Antibody Fv mutations against a gammaproteobacterial cytochrome c domain-containing protein

The target is a cytochrome c domain-containing protein from Gammaproteobacteria.

Target sequence: MIEGIEMKKYIGLLAVASMAVMNTAQAAGNIETGRALSTQCSFCHGTYGMSSSEQFPNIAGQKESYLVTQLKKYKSGDRADVTMAAIVGPLNDQNIEDLAAYFAANSTVASYDFATETLLIPYLGIGDSMFQVELKLSSPDPLTFTVSGVQER

Starting Fv, with the heavy chain (HC) and light chain (LC) each numbered sequentially: VH: QVQLVQSGAEVKKPGSSVKVSCKASGGSISNYLISWVRQAPGQGLEWMGGIFPLARMRNYAQKFQGRVTITADESTSTAYMELSSLRSEDTAVYYCARYSLFLLLDEPPAVWGQGTMVTVSS VL: QSVLTQPPSVSGAPGQRVTISCTGGNSYIGGGYELHWYQQLPGAAPKLLIYGNDQRASGVPDRFSGSQSGTSASLAITGLQADDEADYYCQSLDFDSRRLFFGGGTQLTVL

Co-folded model of the target and the binder:
Amino acid sequence: MIEGIEMKKYIGLLAVASMAVMNTAQAAGNIETGRALSTQCSFCHGTYGMSSSEQFPNIAGQKESYLVTQLKKYKSGDRADVTMAAIVGPLNDQNIEDLAAYFAANSTVASYDFATETLLIPYLGIGDSMFQVELKLSSPDPLTFTVSGVQER
Amino acid sequence: QVQLVQSGAEVKKPGSSVKVSCKASGGSISNYLISWVRQAPGQGLEWMGGIFPLARMRNYAQKFQGRVTITADESTSTAYMELSSLRSEDTAVYYCARYSLFLLLDEPPAVWGQGTMVTVSS
Amino acid sequence: QSVLTQPPSVSGAPGQRVTISCTGGNSYIGGGYELHWYQQLPGAAPKLLIYGNDQRASGVPDRFSGSQSGTSASLAITGLQADDEADYYCQSLDFDSRRLFFGGGTQLTVL
């Protein structure tokens, strides 16, 4: 099983408490690792989790814990779907957490950061292209924003 | 190791159809993108379309819409491409390719068939 | 015509380094799209050299390397050999349209 985790290496209550604290802490998924893994999801659900097909829902911006729960249910069979079960079957728990963190971070909702005075529009359609657009507040009266960043998606 | 084995060369008359097979020996097609790519003599590679059998997804290049049909038989691990209303400019080598979208697996990311020569002449 | 642009030809002497460029918009290179490079010897099917922008396929010597920056990708061949004389193709997958795109191909001549 796991070598080096034998209780002989962890002496006293401090070692057990440390392991218990680590075991009870919700380890956040690694977004960069989730991005690397996302190819197997993005083919159907789209780049960043924004599907262009009516067959497959958007998963971008879904709550991280909901994504973890649903992926685990597909893997266990508690949520039945032959296609998703086949996709999720090879994934371990860490893979699921990393993917969930990645897709949850891909918000589709525009947001305003009061500290940086920046409006983020994660998806803006211009012609046939989609962009992430940042707008910096330049004046509160009249209300005025300047484009401060553009990234094609 | 997986190999894609395609059906043999064909000579066709204009207006007819051709159906080329692509069998994955030693592997599966279900959770892979199976693409069809052709190459006319002296020309580059031209994507025709593909199928992802697991999700029952098909996609065709606009140039071939209405003339190409791509199908898969998962029980025999075989994909098919049928091109109808053949013209002399359809003379080409037709390749199938199995593309893995799942980089976590220790397997070849793309595997190509040997090609099938289709000659369209009167 | 091709959304991926390659030079029609490149040349080099034995032992030299050559690069082959592949240029597309953010819709075809960059933004997380996978890029593959293929070698096609005369009369043969294309052979995968590089996948995922910079990963060498099994059995490919380390004198072949791939890189990607912005809307451009490159295949580099060092220690050029006569047997490297072939056509080279870049290929990308557009996840949103589920279409594959090939560059026009580059003929490498070893002088």

All structures and effects on binding described here are computed rather than measured, so they may be mistaken.

The first mutant, HC L104I in CDR-H3, is predicted to leave binding about the same. The starting design cannot be placed reliably on the target, so there are no old contacts to compare. In the mutant, HC Ile104 rests against Leu37 in a target helix. Leucine and isoleucine are alike in size and hydrophobicity, which may be why the exchange matters little. The starting design is kept.

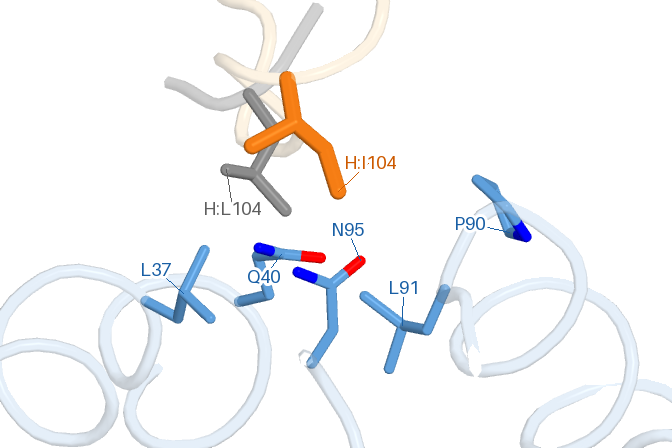
HC L104I is shown with the old side chain in gray, the new one in orange, and target Leu37, Gln40, Pro90, Leu91 and Asn95 in blue. Dashes in these pictures mark polar contacts in a single prediction; the description keeps to bonds found in a majority of the models.

Combining HC F102I in CDR-H3 with LC R98E in CDR-L3 is predicted to impair binding. One mutation replaces an aromatic ring with a smaller, branched side chain, and the other reverses a charge. Neither this mutant nor the starting design settles into a dependable pose, so contacts cannot explain the loss or assign it to either mutation. Both are dropped.

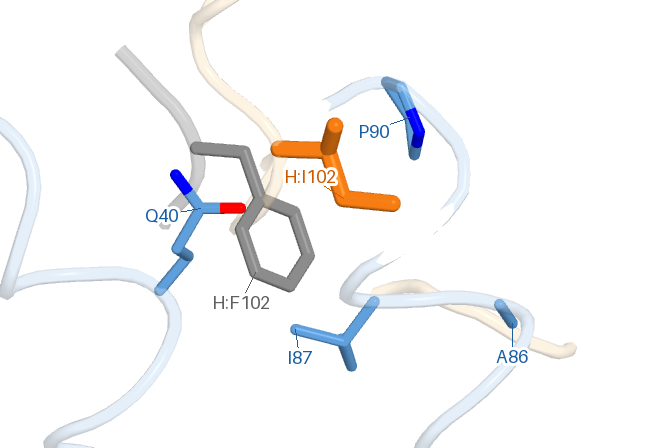
HC F102I is shown with target Gln40, Ala86, Ile87 and Pro90.

With HC A55P in CDR-H2, the Fv is expected to be a much stronger binder. Where the alanine version has no clear placement, this mutant docks with HC Pro55 against target Phe56 and Thr83. Proline offers more nonpolar surface than alanine and restricts the backbone, so it may both fill the space between these target residues and hold the loop in a suitable shape. This becomes the best design so far.

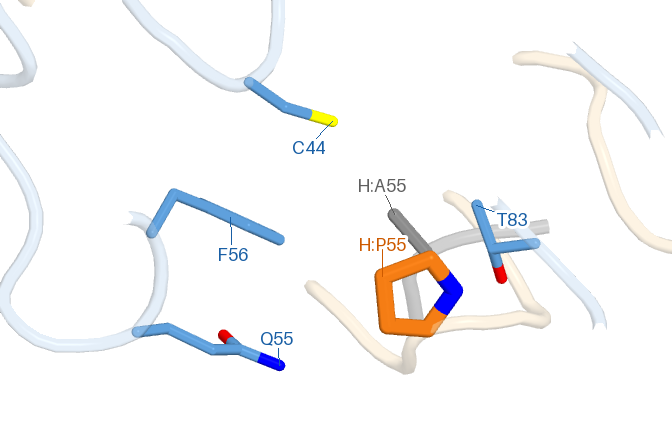
HC A55P is shown with target Cys44, Gln55, Phe56 and Thr83.

Adding HC M57I in CDR-H2 and HC A110V in CDR-H3 is predicted to improve binding. HC Ile57 lies against target Phe43 and Phe56, just as the methionine does, while HC position 110 makes no lasting contact as either alanine or valine. The stiffer isoleucine may suit the aromatic surface, or the valine may support its loop, but the contacts do not tell these possibilities apart. Both mutations join HC A55P in the best design so far.

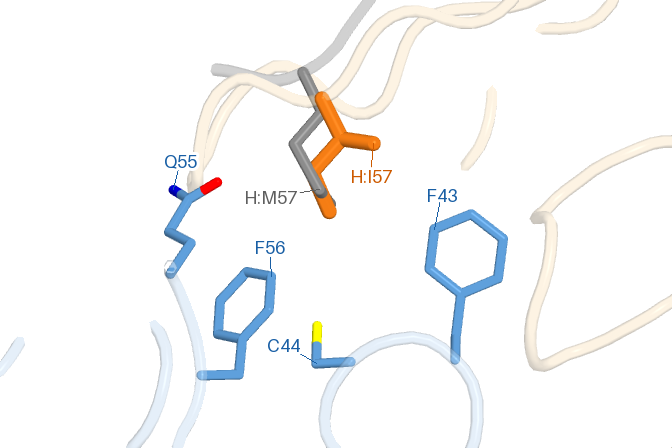
HC M57I is shown with target Phe43, Cys44, Gln55 and Phe56.

LC F95L in CDR-L3 is expected to give a much weaker binder. LC Phe95 covers Thr39, Ser42 and Phe43 along a target helix, and with leucine in its place the Fv loses its well-defined pose. Leucine is still hydrophobic, so the position probably depends on the breadth and flatness of the ring, which can also pair with that of target Phe43. The phenylalanine stays.

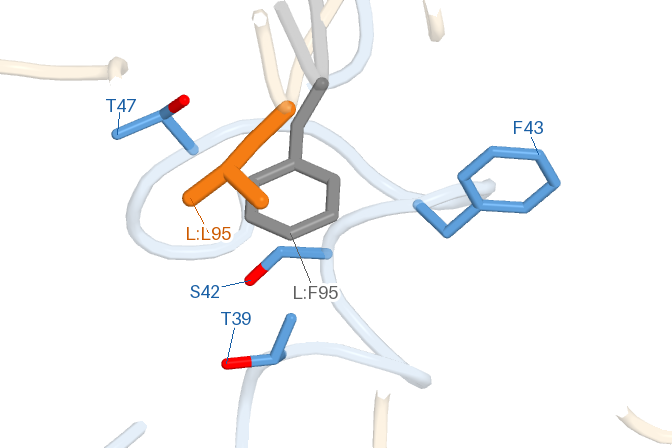
LC F95L is shown with target Thr39, Ser42, Phe43 and Thr47.

The double mutant carrying HC R56D in CDR-H2 and LC Y33E in CDR-L1 is predicted to bind about as well as the best design so far. HC Arg56 only grazes target Gln55, and the aspartate has no consistent partner. LC position 33 has none before or after. Both sites seem peripheral enough to accept a negative charge, but with no gain, neither mutation is kept.

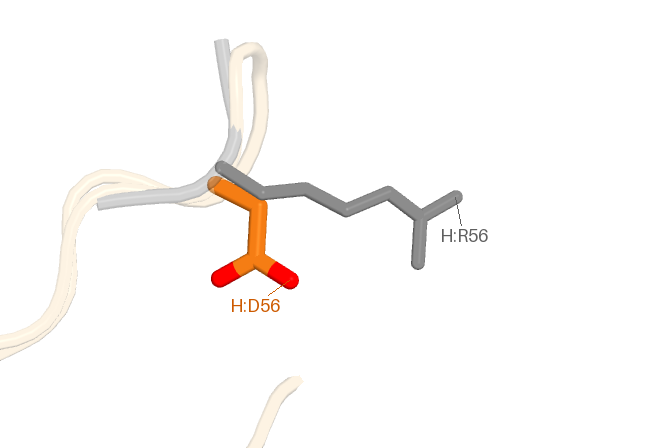
HC R56D is shown with no target residue near enough to draw.

HC F102L is predicted to impair binding severely. In the best design so far, HC Phe102 spans target Ala86 and Ile87 in a helix and Pro90 in the loop that follows. The leucine retains only Ile87. This nonpolar patch appears to need the reach of an aromatic ring, which also fits the earlier result for the pair containing HC F102I. The mutation is discarded.

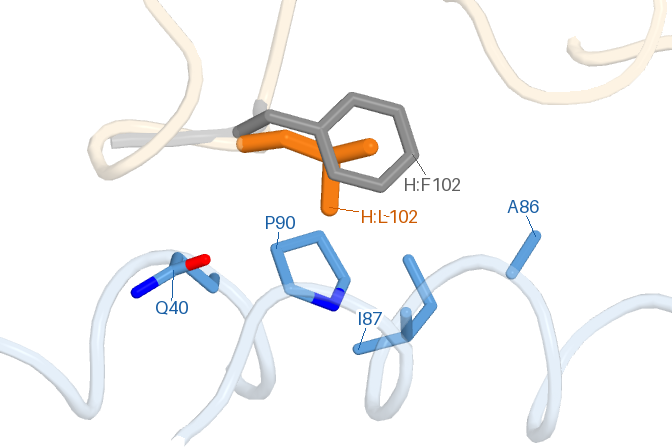
HC F102L is shown with target Gln40, Ala86, Ile87 and Pro90.

At the next CDR-H3 position, HC L103Y is expected to make the Fv a far weaker binder. HC Leu103 nestles against target Leu37 and Gln40 and forms a backbone hydrogen bond with Gln40. The tyrosine mutant has no trustworthy pose. A long, rigid ring with a polar tip may not fit against this helix without displacing the backbone that makes the bond. Leucine is retained.

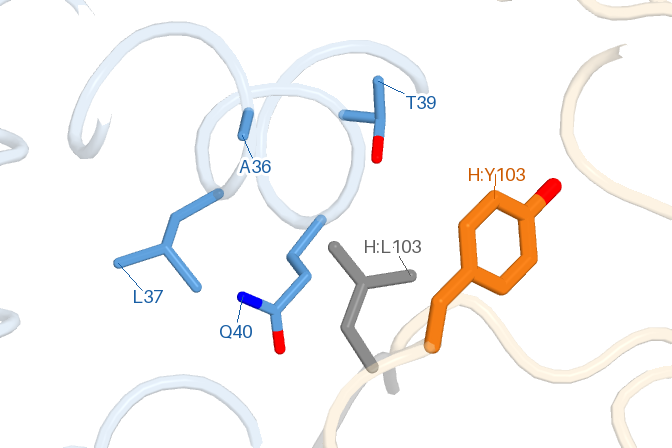
HC L103Y, laid onto the earlier design's pose, is shown with target Ala36, Leu37, Thr39 and Gln40.

The CDR-H1 mutation HC N31T is predicted to impair binding greatly. HC Asn31 hydrogen-bonds to target Thr83, whereas the threonine leans on target Ala86 and Ile87 instead. The change spreads: HC Leu54 trades its backbone hydrogen bond to Thr83 for simple packing, HC Phe102 leaves Ala86, and HC Leu103 leaves Leu37. HC Leu101 and Phe102 pick up contact with target Gln40, apparently without making up the loss. The asparagine probably keeps the neighboring loops in register on the target, and it stays.

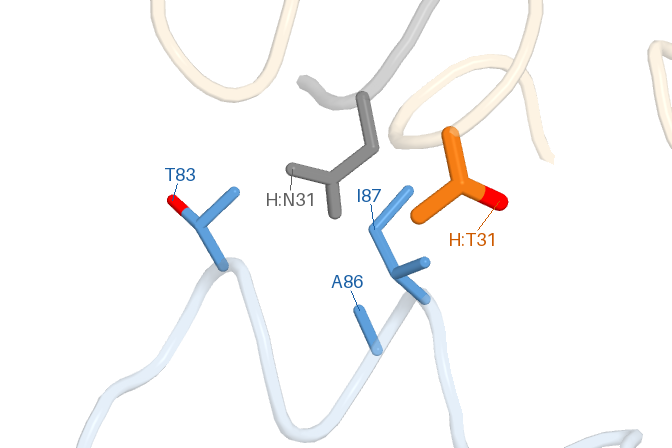
HC N31T is shown with target Thr83, Ala86 and Ile87.

Pairing HC N31T with HC F52M in CDR-H2 is also expected to yield a much weaker binder. HC Met52 touches target Phe43, as the phenylalanine does. HC Thr31 again sits on target Ala86 and Ile87, now with a backbone hydrogen bond to Gln40. The bonds to target Thr83 are lost again, and CDR-H3 shifts in the same way. Since HC N31T alone produces a large predicted loss, the methionine's own effect is unclear, beyond its failure to rescue the design. Neither mutation is carried forward.

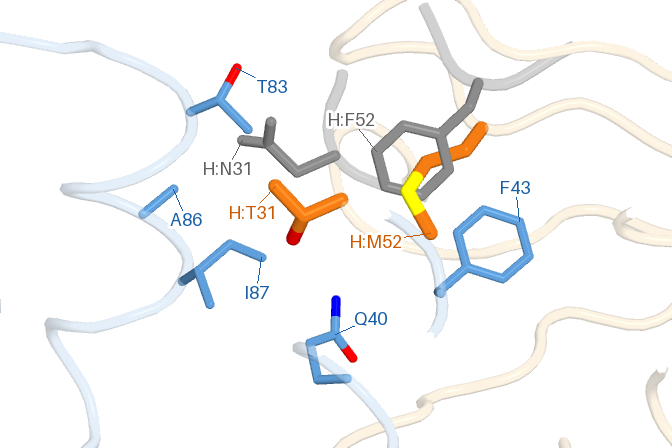
HC N31T and HC F52M are shown with target Gln40, Phe43, Thr83, Ala86 and Ile87.

Removing a side chain with HC L104G is predicted to impair binding sharply. HC Leu104 contacts target Leu37, and the glycine mutant can no longer be positioned with confidence. Glycine both gives up that hydrophobic contact and makes the loop more flexible. Given that isoleucine is tolerated in the starting design, the need is probably for nonpolar bulk and a restrained backbone rather than leucine specifically. The best design so far is unchanged.

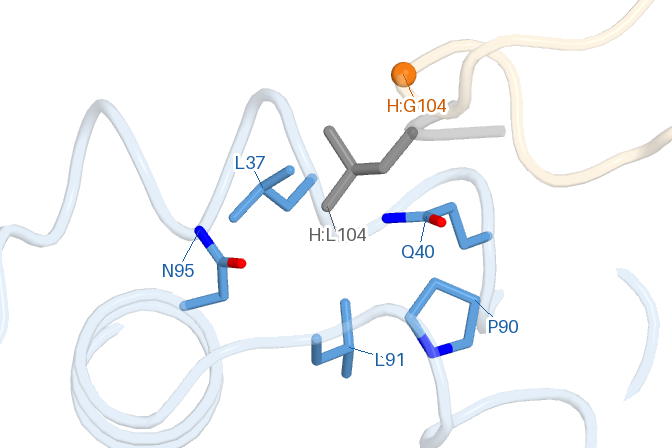
HC L104G, laid onto the earlier design's pose, is shown with target Leu37, Gln40, Pro90, Leu91 and Asn95.

A mutant with both HC L101V and HC L105G in CDR-H3 is expected to be a far weaker binder. HC Leu101 normally meets target Phe43 and HC Leu105 meets target Pro90, but the mutant's placement is uncertain. Shortening both side chains plausibly removes support from each side of the loop, although their separate shares are unknown. Both leucines are kept.

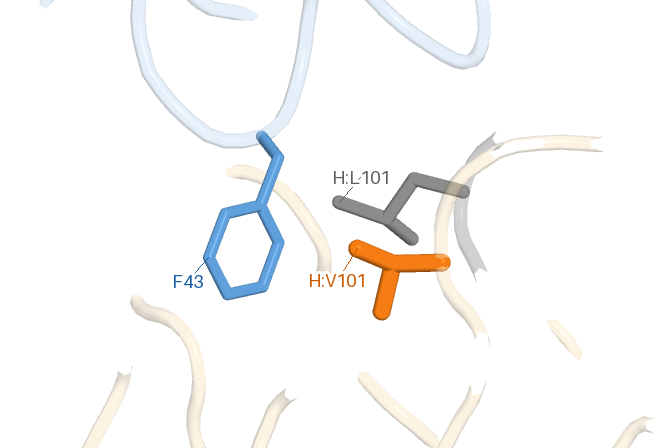
HC L101V is shown with target Phe43.

For HC L54V in CDR-H2, essentially no change in binding is predicted. HC Leu54 touches target Val82 and makes a backbone hydrogen bond with target Thr83. The shorter valine gives up Val82 but preserves the bond, suggesting that the backbone matters more here than the length of the side chain. The mutation is not adopted.

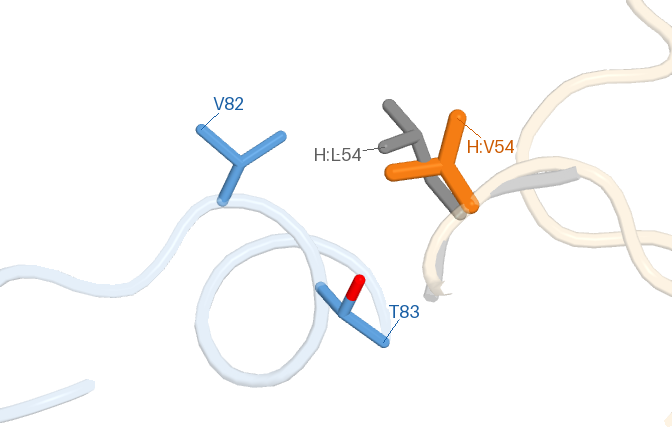
HC L54V is shown with target Val82 and Thr83.

Together, HC L104F and HC L105V are predicted to impair binding heavily. HC Phe104 keeps the leucine's contact with target Leu37 and extends to Leu91 and Asn95, while HC Val105 no longer holds on to target Pro90. The loss could come from uncovering Pro90, from the larger ring straining the loop, or from both. The wider contact at HC position 104 is not enough to help this pair, and both mutations are dropped.

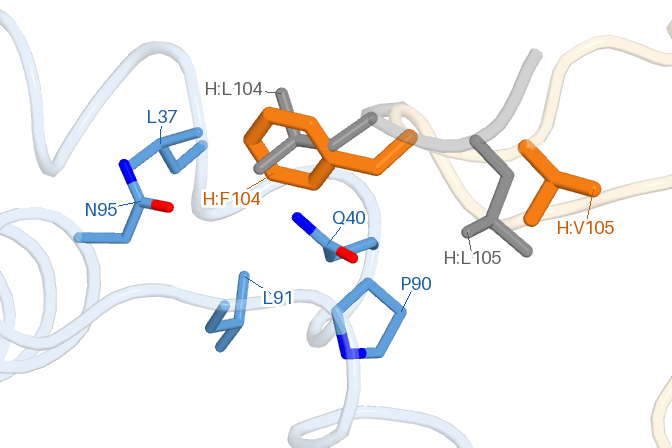
HC L104F and HC L105V are shown with target Leu37, Gln40, Pro90, Leu91 and Asn95.

HC S100N in CDR-H3 is expected to produce a much weaker binder. HC Ser100 has no persistent contact with the target, yet the asparagine mutant lacks a convincing pose. Direct contacts do not explain this. One possibility is that the small serine lets CDR-H3 take the shape that presents the hydrophobic residues after it. The serine remains.

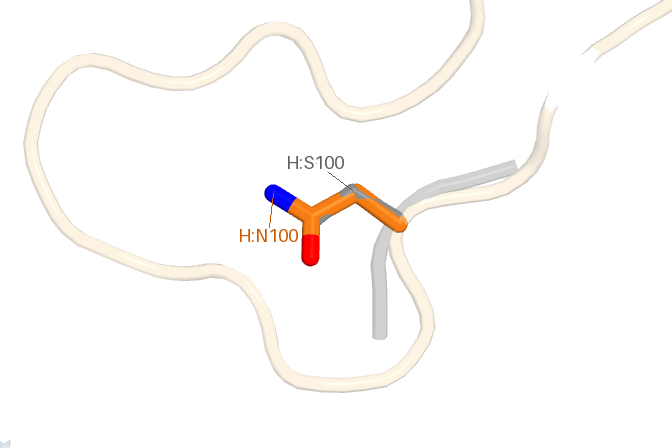
HC S100N is laid onto the earlier design's pose, with no target residue near enough to draw.

HC L105I combined with LC G32S in CDR-L1 is predicted to impair binding by a wide margin. Beforehand, HC Leu105 lies on target Pro90 and LC Gly32 just brushes target Thr47. Afterward, no reliable pose emerges. Isoleucine branches closer to the backbone and may fit Pro90 poorly, or the serine may crowd a place that suits glycine. Neither mutation is tested alone, and neither is kept.

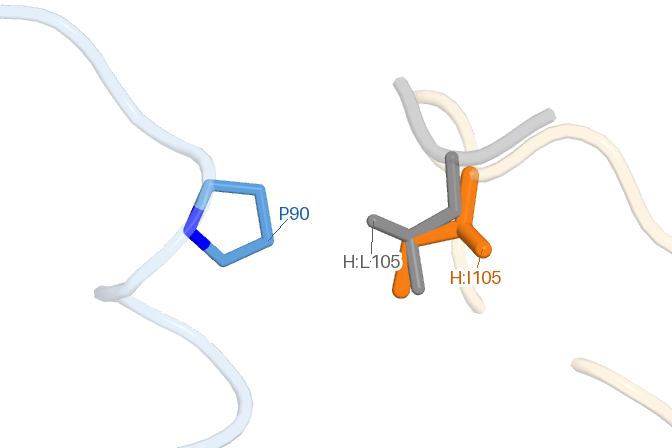
HC L105I is shown with target Pro90.

The best design overall carries HC A55P, M57I and A110V. It is expected to be a much stronger binder than the starting Fv, though its modelled interface is only moderately certain.

Final sequence: VH: QVQLVQSGAEVKKPGSSVKVSCKASGGSISNYLISWVRQAPGQGLEWMGGIFPLPRIRNYAQKFQGRVTITADESTSTAYMELSSLRSEDTAVYYCARYSLFLLLDEPPVVWGQGTMVTVSS VL: QSVLTQPPSVSGAPGQRVTISCTGGNSYIGGGYELHWYQQLPGAAPKLLIYGNDQRASGVPDRFSGSQSGTSASLAITGLQADDEADYYCQSLDFDSRRLFFGGGTQLTVL

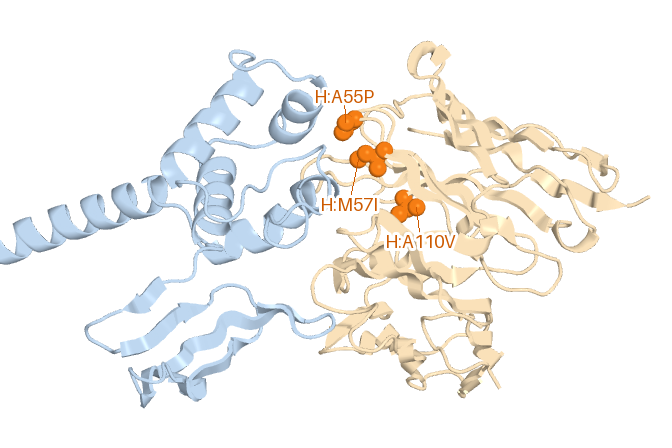
The final complex is shown with the target in pale blue, the Fv in pale orange and the side chains that differ from the start as orange spheres.

Against this target, the predictions favor a mostly hydrophobic surface held in place by hydrogen bonds. Target Phe43 is the hub, surrounded by HC Leu33, Phe52, Ile57 and Leu101 and by LC Phe95 and Arg98. Proline at HC position 55, against target Phe56 and Thr83, gives the clearest predicted gain. Aromatic rings are favored over leucine at LC position 95 and at HC position 102, which covers target Ala86, Ile87 and Pro90. Leucine-sized aliphatic side chains suit HC positions 103 and 104 on target Leu37. Leucine is also the safest choice at HC position 105 on target Pro90, although every replacement there comes with a second mutation.

Among the polar contacts, the predictions favor keeping HC Asn31 and the backbone of HC position 54 bonded to target Thr83, and the backbone of HC Leu103 bonded to target Gln40. The model also has LC Arg98 bonding to the backbone of target Phe43 and Cys44, LC Asp96 to target Thr47 and Ser52, and LC Ser27 to target Asp128, though none of these is tested separately. HC positions 54 and 56 and LC position 33 appear to allow some change. The predictions argue against shrinking the hydrophobic side chains of CDR-H3, placing tyrosine at HC position 103 or threonine at HC position 31, and enlarging HC Ser100 to asparagine, even though that serine makes no regular contact with the target.